# Fitting a nanobody to the helices of a MarR regulator

On a helical surface, most backbone groups already hydrogen-bond to each other, so a binder must work largely with side chains. When greasy and charged ones lie side by side, it has to cover the first kind without stranding the second away from water. That is the problem posed by this target, a MarR-family DNA-binding transcriptional regulator from Lentzea. All structures and outcomes here come from a structure prediction model, and real binding may differ.

Target sequence: MDAGELGLRYLTTSARIRRTVDERMAASGVSLARTKILQVLAGLGPVKQTRLATELGMAARSITQAVEAMERDGLVKRSSDAADKRAKVVSATPAGLAALTAGEASGDAVLRSIFERLGPARLEALDEILEVLGEHD

Starting nanobody: QLQLVESGGGLVQAGGSLRLSCTASGSTWVMGWFRQGPGKEREFVAVISANGDNTYYVDSVKGRFTISRDNAKNTLYLQMNSLKSEDTAVYYCAALLRDKLFNIYWGKGTRVTVSS

The predicted pose of the binder on its target:
Amino acid sequence: MDAGELGLRYLTTSARIRRTVDERMAASGVSLARTKILQVLAGLGPVKQTRLATELGMAARSITQAVEAMERDGLVKRSSDAADKRAKVVSATPAGLAALTAGEASGDAVLRSIFERLGPARLEALDEILEVLGEHD
Amino acid sequence: QLQLVESGGGLVQAGGSLRLSCTASGSTWVMGWFRQGPGKEREFVAVISANGDNTYYVDSVKGRFTISRDNAKNTLYLQMNSLKSEDTAVYYCAALLRDKLFNIYWGKGTRVTVSS
Repeated sequence: MDAGELGLRYLTTSARIRRTVDERMAASGVSLARTKILQVLAGLGPVKQTRLATELGMAARSITQAVEAMERDGLVKRSSDAADKRAKVVSATPAGLAALTAGEASGDAVLRSIFERLGPARLEALDEILEVLGEHD
Repeated sequence: QLQLVESGGGLVQAGGSLRLSCTASGSTWVMGWFRQGPGKEREFVAVISANGDNTYYVDSVKGRFTISRDNAKNTLYLQMNSLKSEDTAVYYCAALLRDKLFNIYWGKGTRVTVSS
């Protein structure tokens, strides 16, 4: 098997694993996107939606739609900025913090389930391979 | 790597109190407690924000348990009052690090047994 063909298989396999993680987290009632949003909010505290969009590299409409859904579900709250009434400030609720920890635990468990089947020898080999592939000067 | 060490578990009569502690080997971010009862899945108990200002509890422990932290000592606490037999479980400390998704750290757990 040549390096180019193997590289394509790596990319294809990585995409499939990511999709599996998303699907299994969703089956547990959590989402990768919501977990990422909550992670930013927990770290920064209350922030404007525009700042949240920048931190996540998401379009403004996508952030607005996600935040509105999360507010309906009690995970975040929005308020007006005292200095700029047009700006929406978003913060994680206590229920949002609980959802963050559940999302982190769910994602960790799914990844462990997928990768622990390799066994110690293959995990060590994979770690070495990924280190080499990730080296860029 | 980050190490989490729980302490304070033990045997206690229903209605009694225990205080769990969890010491981290370094700085943490969001922290929480989970528990696993006999024959059950690990379940969320409580969470506290990095600065300690926001907390959330599972309904079954609200008003009885208090989560807190001392960031100068890298220590998380769970004060458990009015204990019930249903609270019998292994209690696990959990810690998140801010800049890594799905990078949750677990302690090895401390056993709490509530007798009638």

Numbering runs sequentially along each chain, not by an antibody scheme. Edits are always to the binder, and each variant is built on and compared with the template, the best design so far.

## 1. Trp29→Phe, Leu96→Ile, Phe102→Leu

Binder Trp29 contacts target Gln39, Ala42, Gly43 and Leu100; Leu96 meets target Leu100 and Glu104; Phe102 sits among target Met25, Leu32, Gly107 and Leu111. Is predicted binding stronger or weaker?

Prediction: Stronger, and this becomes the template. Leu102 keeps those neighbours and adds a backbone-to-backbone hydrogen bond with target Asp108. Ile96 adds target Thr101, while Phe29 loses target Gln39 and Leu100. Leucine may let the loop settle closer, but no edit can be credited alone.

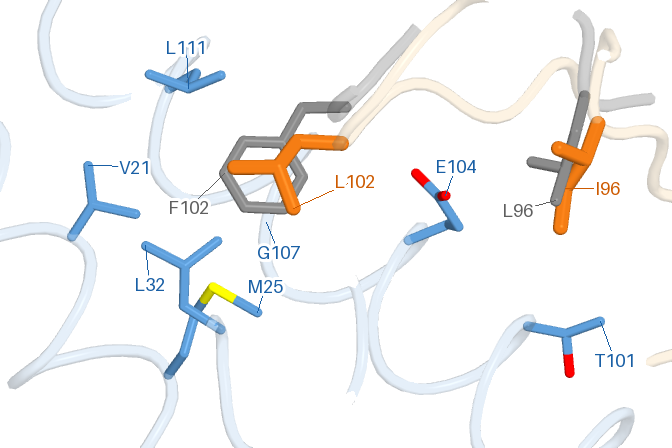
Phe102→Leu and Leu96→Ile near target Met25, Leu32, Thr101 and Leu111, with old side chains gray, new ones orange and target residues blue. These views use one predicted model apiece and draw its polar contacts as dashes; only those that persist from model to model count as bonds in the text.

## 2. Leu101→Phe

Binder Leu101 lies along target Thr35, Lys36 and Gln39. Would this variant be expected to bind less well than the template?

Prediction: No, better, and the edit is kept. Phe101 holds those contacts and also reaches target Leu32, probably because its broad ring spans more of the helix.

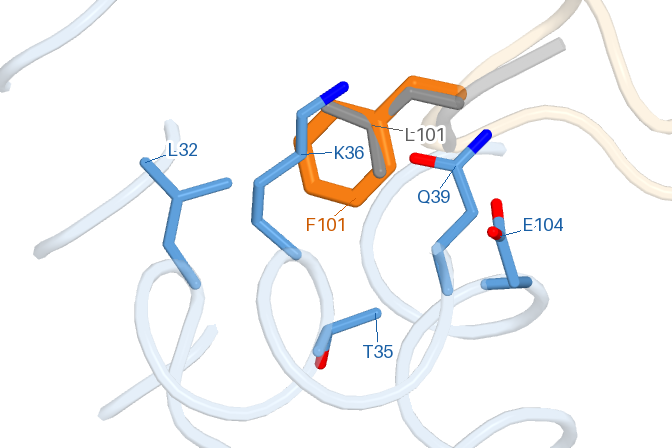
Leu101→Phe beside target Leu32, Thr35, Lys36 and Gln39.

## 3. Ile96→Leu, Phe101→Ile, Ile104→Thr

Binder Ile96 touches target Leu100 and Glu104, Phe101 spans target Leu32 to Gln39, and Ile104 rests on target Ala105 and Asp108. How is the modelled bound state affected?

Prediction: It is greatly destabilised. Leu96 keeps its partners, but Ile101 loses target Leu32 and Gln39, and Thr104 loses target Ala105. Binder Asn103 also stops hydrogen-bonding to target Glu104 and Asp108. Reduced apolar coverage is a plausible cause.

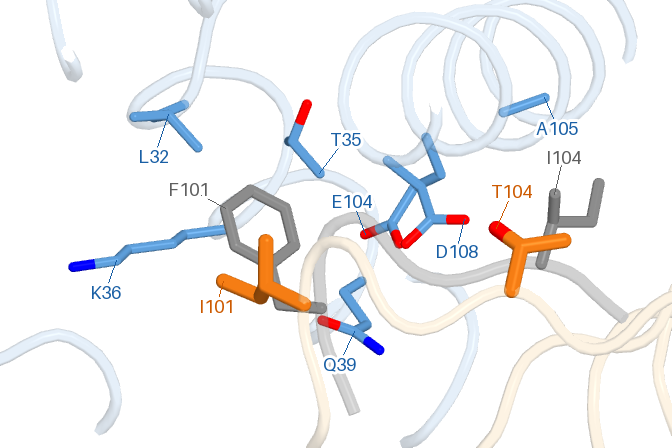
Phe101→Ile and Ile104→Thr near target Leu32, Gln39, Ala105 and Asp108.

## 4. Phe101→Val

The binder's ring covers target Leu32, Thr35, Lys36 and Gln39. Does valine tend to improve or spoil predicted binding?

Prediction: It spoils it badly. Val101 reaches only target Lys36 and Gln39. Despite new contacts elsewhere, binder Leu102 leaves target Leu111, and Asn103 loses its bond to target Asp108. Valine seems too short to keep this loop seated.

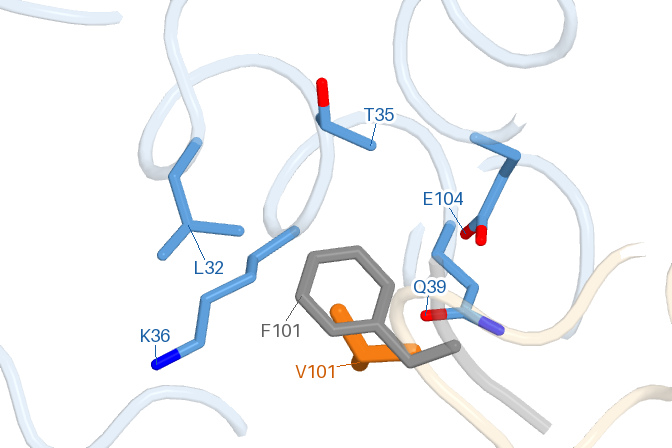
Phe101→Val beside target Leu32, Thr35, Lys36 and Gln39.

## 5. Phe29→Ser, Asn103→Tyr

Binder Phe29 covers target Ala42 and Gly43, and Asn103 hydrogen-bonds to target Asp108 and, through its backbone, Glu104. Which word fits the computed binding: stronger or weaker?

Prediction: Weaker. Ser29 only grazes target Ala42, and Tyr103 keeps just the backbone bond. Either loss could outweigh a new bond from binder Arg98's backbone to target Gln39.

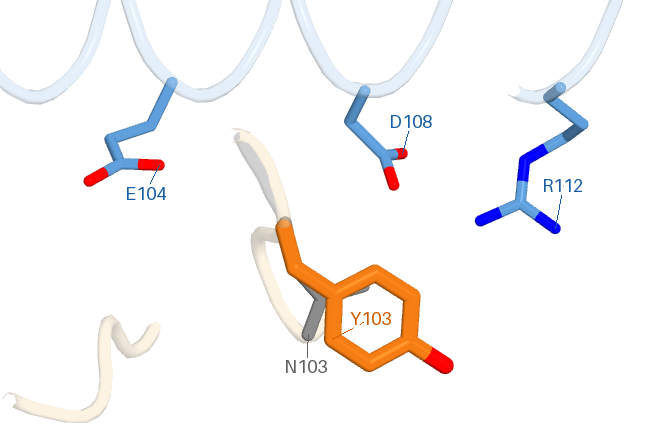
Asn103→Tyr near target Glu104, Asp108 and Arg112.

## 6. Ile96→Arg

Binder Ile96 nestles against target Leu100 and Glu104. Would arginine give poorer modelled binding than the template?

Prediction: Yes, far poorer. The binder cannot be placed reliably, so contacts offer no explanation. A long, charged side chain may not fit here, even with a glutamate nearby.

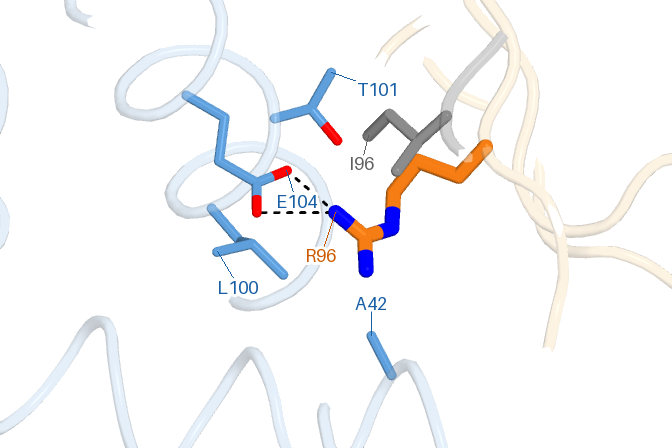
Ile96→Arg near target Ala42, Leu100, Thr101 and Glu104.

## 7. Arg98→Gln, Leu102→Tyr

Binder Arg98 hydrogen-bonds to the backbone of target Gly43, and Leu102 occupies the pocket of target Met25, Leu32, Gly107 and Leu111. What happens to the computed bound state?

Prediction: It is strongly destabilised. Gln98 preserves the bond, and Tyr102 adds contact with target Val21 and a hydrogen bond to target Asp22. However, binder Asn103 loses target Asp108. Tyrosine's bulk may displace the loop, though the edits are not separated.

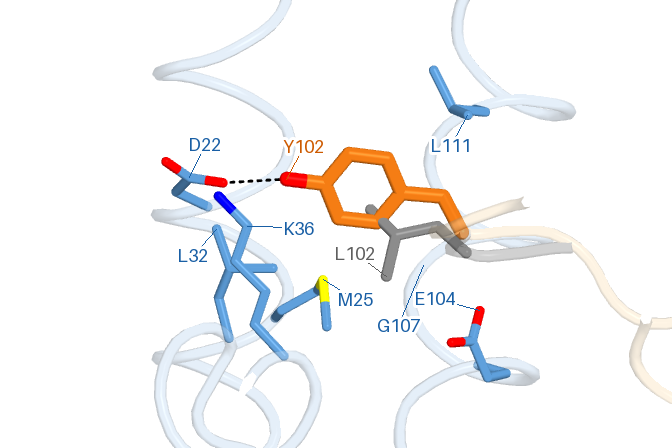
Leu102→Tyr among target Asp22, Met25, Leu32 and Leu111.

## 8. Phe29→Tyr, Ser49→Tyr, Leu102→Ile

Binder Phe29 lies over target Ala42 and Gly43, Ser49 brushes target Leu97, and Leu102 fills the pocket by target Met25. Are these edits expected to help or harm binding?

Prediction: They harm it severely, leaving no trustworthy arrangement to inspect. Crowding by the tyrosines or isoleucine's branching next to the backbone could be responsible.

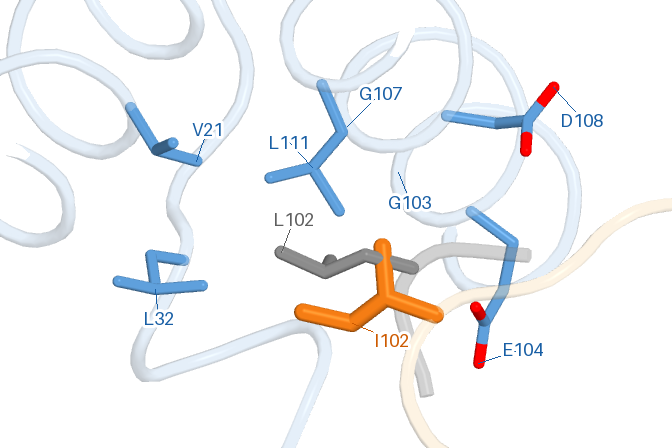
Leu102→Ile, overlaid on the template's pose, near target Val21, Leu32, Gly107 and Leu111.

## 9. Leu102→Ser

Besides filling its pocket, binder Leu102 makes backbone hydrogen bonds to target Glu104 and Asp108. Is predicted binding stronger or weaker with serine?

Prediction: Much weaker, and the binder's placement becomes uncertain. Serine offers the same backbone, which suggests that the apolar side chain is what anchors this position.

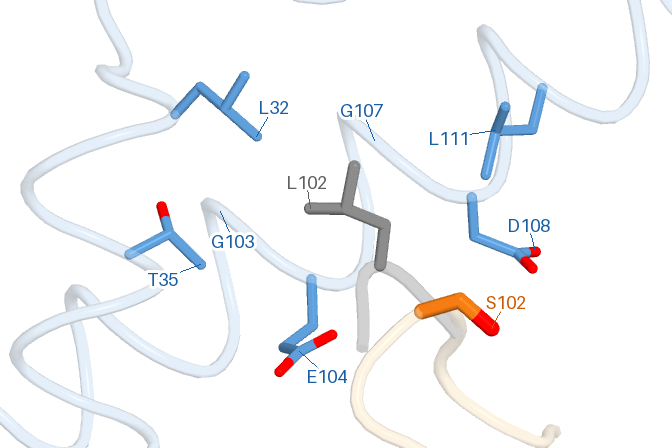
Leu102→Ser, overlaid on the template's pose, near target Leu32, Gly107 and Leu111.

## 10. Ile96→Leu, Asp99→Glu, Ile104→Thr

Binder Ile96 meets target Leu100 and Glu104, Asp99 has no lasting partner, and Ile104 touches target Ala105 and Asp108. Should we expect this variant to bind less well?

Prediction: Yes, less well. Contacts at binder positions 96 and 99 are unchanged. Thr104 trades its packing for a backbone bond to target Asp108, which Asn103 releases, while Arg98's backbone gains target Gln39. The lost packing may matter more than the new bonds.

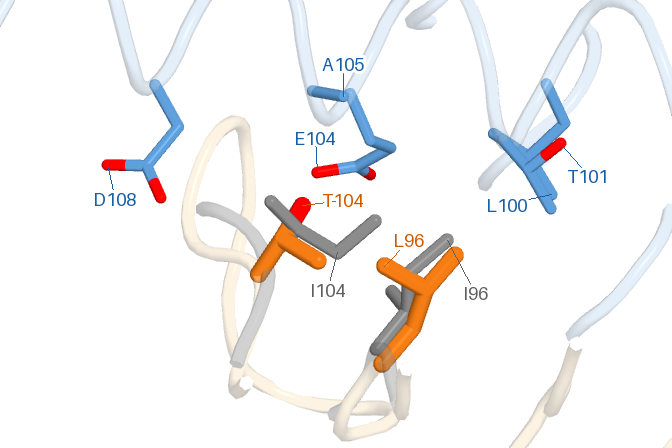
Ile104→Thr and Ile96→Leu near target Leu100, Glu104, Ala105 and Asp108.

## 11. Ile96→Leu, Phe101→Leu

Binder Ile96 adjoins target Leu100 and Glu104, and Phe101 covers target Leu32, Thr35, Lys36 and Gln39. How would you describe the effect on the modelled complex?

Prediction: It is destabilised. Leu96 keeps the same neighbours, but Leu101 misses target Thr35, and Asn103 loses target Asp108. This agrees with the preference for phenylalanine in variant 2.

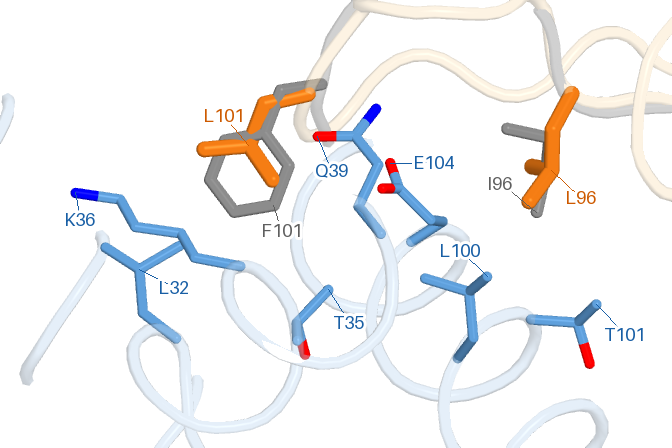
Phe101→Leu and Ile96→Leu near target Leu32, Thr35, Gln39 and Leu100.

## 12. Phe29→Trp, Asn54→Thr

Binder Phe29 contacts target Ala42 and Gly43, while Asn54 skims target Pro94 and Leu97. Do these edits tend to improve or spoil computed binding?

Prediction: They improve it, and both enter the template. Trp29, the starting residue, regains target Gln39 and Leu100, and Thr54 rests against target Pro94 and Leu97. The larger ring and threonine's methyl group may both bury more surface.

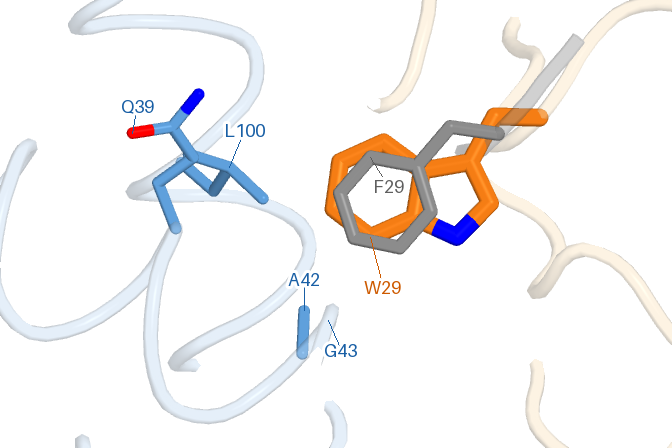
Phe29→Trp beside target Gln39, Ala42, Gly43 and Leu100.

## 13. Arg98→His, Ile104→Gln

Binder Arg98 bonds to the backbone of target Gly43, and Ile104 lies against target Ala105 and Asp108. Is modelled binding stronger or weaker?

Prediction: Far weaker. His98 swaps target Gly43 for a backbone bond to target Gln39. Gln104 touches target Glu104 and Ala105, bonding to the latter's backbone. Binder residues 102 to 104 all lose their links to target Asp108, a likely cost.

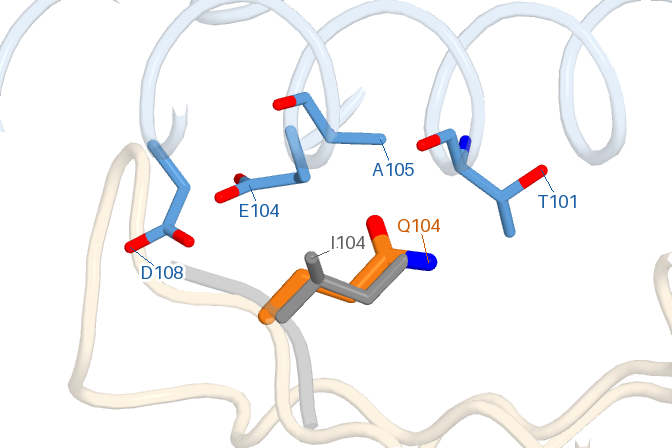
Ile104→Gln near target Glu104, Ala105 and Asp108.

## 14. Val47→Leu

Val47, in the binder's framework, meets target Leu97 and Ala98. Would leucine lower predicted binding?

Prediction: Yes, sharply. Leu47 keeps only target Leu97, and the binder shifts. Some new contacts form, but Phe44 loses target Ala98, and Trp29 loses target Ala42 and Leu100. This spot apparently lacks room for an extra carbon.

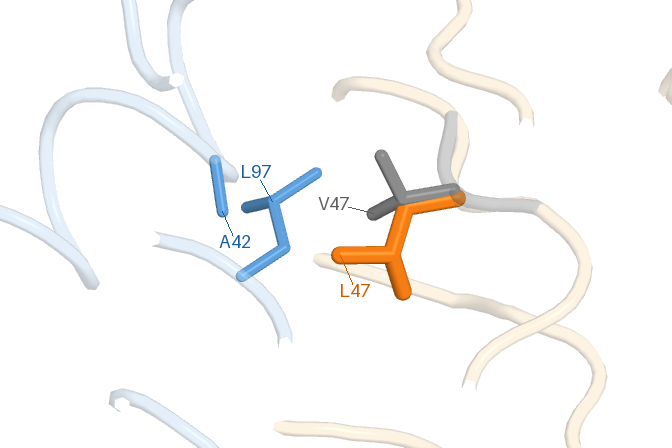
Val47→Leu near target Ala42 and Leu97, with the template overlaid on the variant's pose.

## 15. Phe101→Leu, Asn103→His, Ile104→Val

Binder Phe101 spans target Leu32 to Gln39, Asn103 bonds to target Glu104 and Asp108, and Ile104 touches target Ala105 and Asp108. How does the predicted bound state respond?

Prediction: It is heavily destabilised, and the binder moves. Leu101 touches only target Lys36, His103 has no steady partner, and Val104 meets only target Glu104. Binder Arg98 also approaches target Arg51, so repulsion may compound the lost packing.

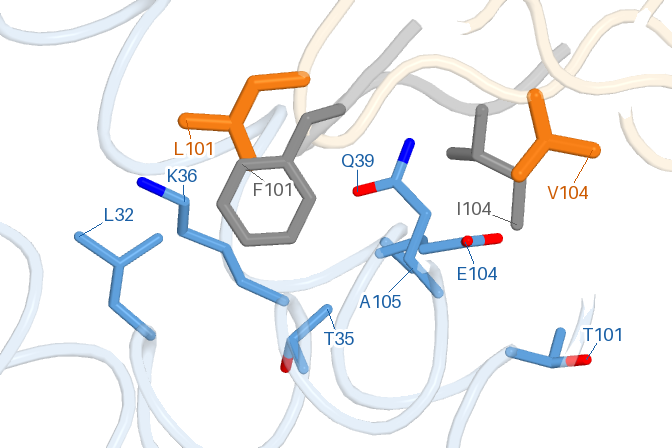
Phe101→Leu and Ile104→Val near target Leu32, Lys36, Glu104 and Ala105.

## What this target wants

Variant 12 ranks best, with predicted binding far better than the start's. Its net edits are Asn54→Thr, Leu96→Ile, Leu101→Phe and Phe102→Leu.

Final sequence: QLQLVESGGGLVQAGGSLRLSCTASGSTWVMGWFRQGPGKEREFVAVISANGDTTYYVDSVKGRFTISRDNAKNTLYLQMNSLKSEDTAVYYCAAILRDKFLNIYWGKGTRVTVSS

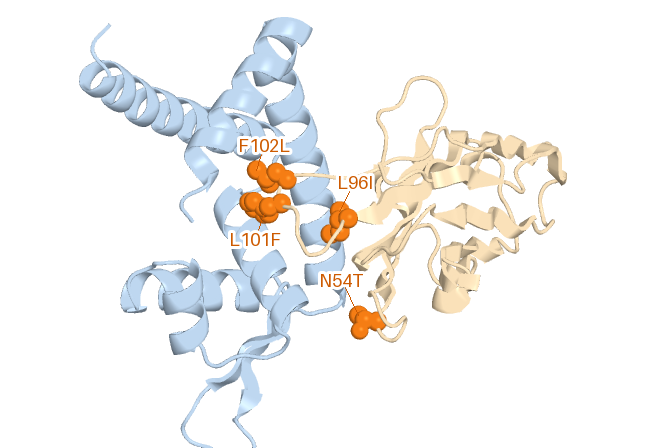
The final complex, with the target pale blue, the binder pale orange and side chains that differ from the start as orange spheres.

The predictions favor a binder loop with aromatic Phe101 along the target helix from Leu32 to Gln39, and aliphatic Leu102 in the pocket by target Met25 and Leu111. In the framework, they favor compact Val47 against target Leu97 and Ala98.

With less certainty, because the edits came in groups, they favor binder Asn103 hydrogen-bonding to target Asp108, apolar Ile104 on target Ala105, broad Trp29 over target Ala42 and Gly43, and Thr54 by target Pro94. The same caution applies to isoleucine over leucine at binder position 96.

On the binder, they disfavor arginine at 96, smaller side chains at 101, serine at 102 and leucine at 47, and possibly tyrosine at 102 and polar residues at 104. Variants that gain a hydrogen bond while disturbing the loop's fit around target Asp108 are consistently predicted to bind less well.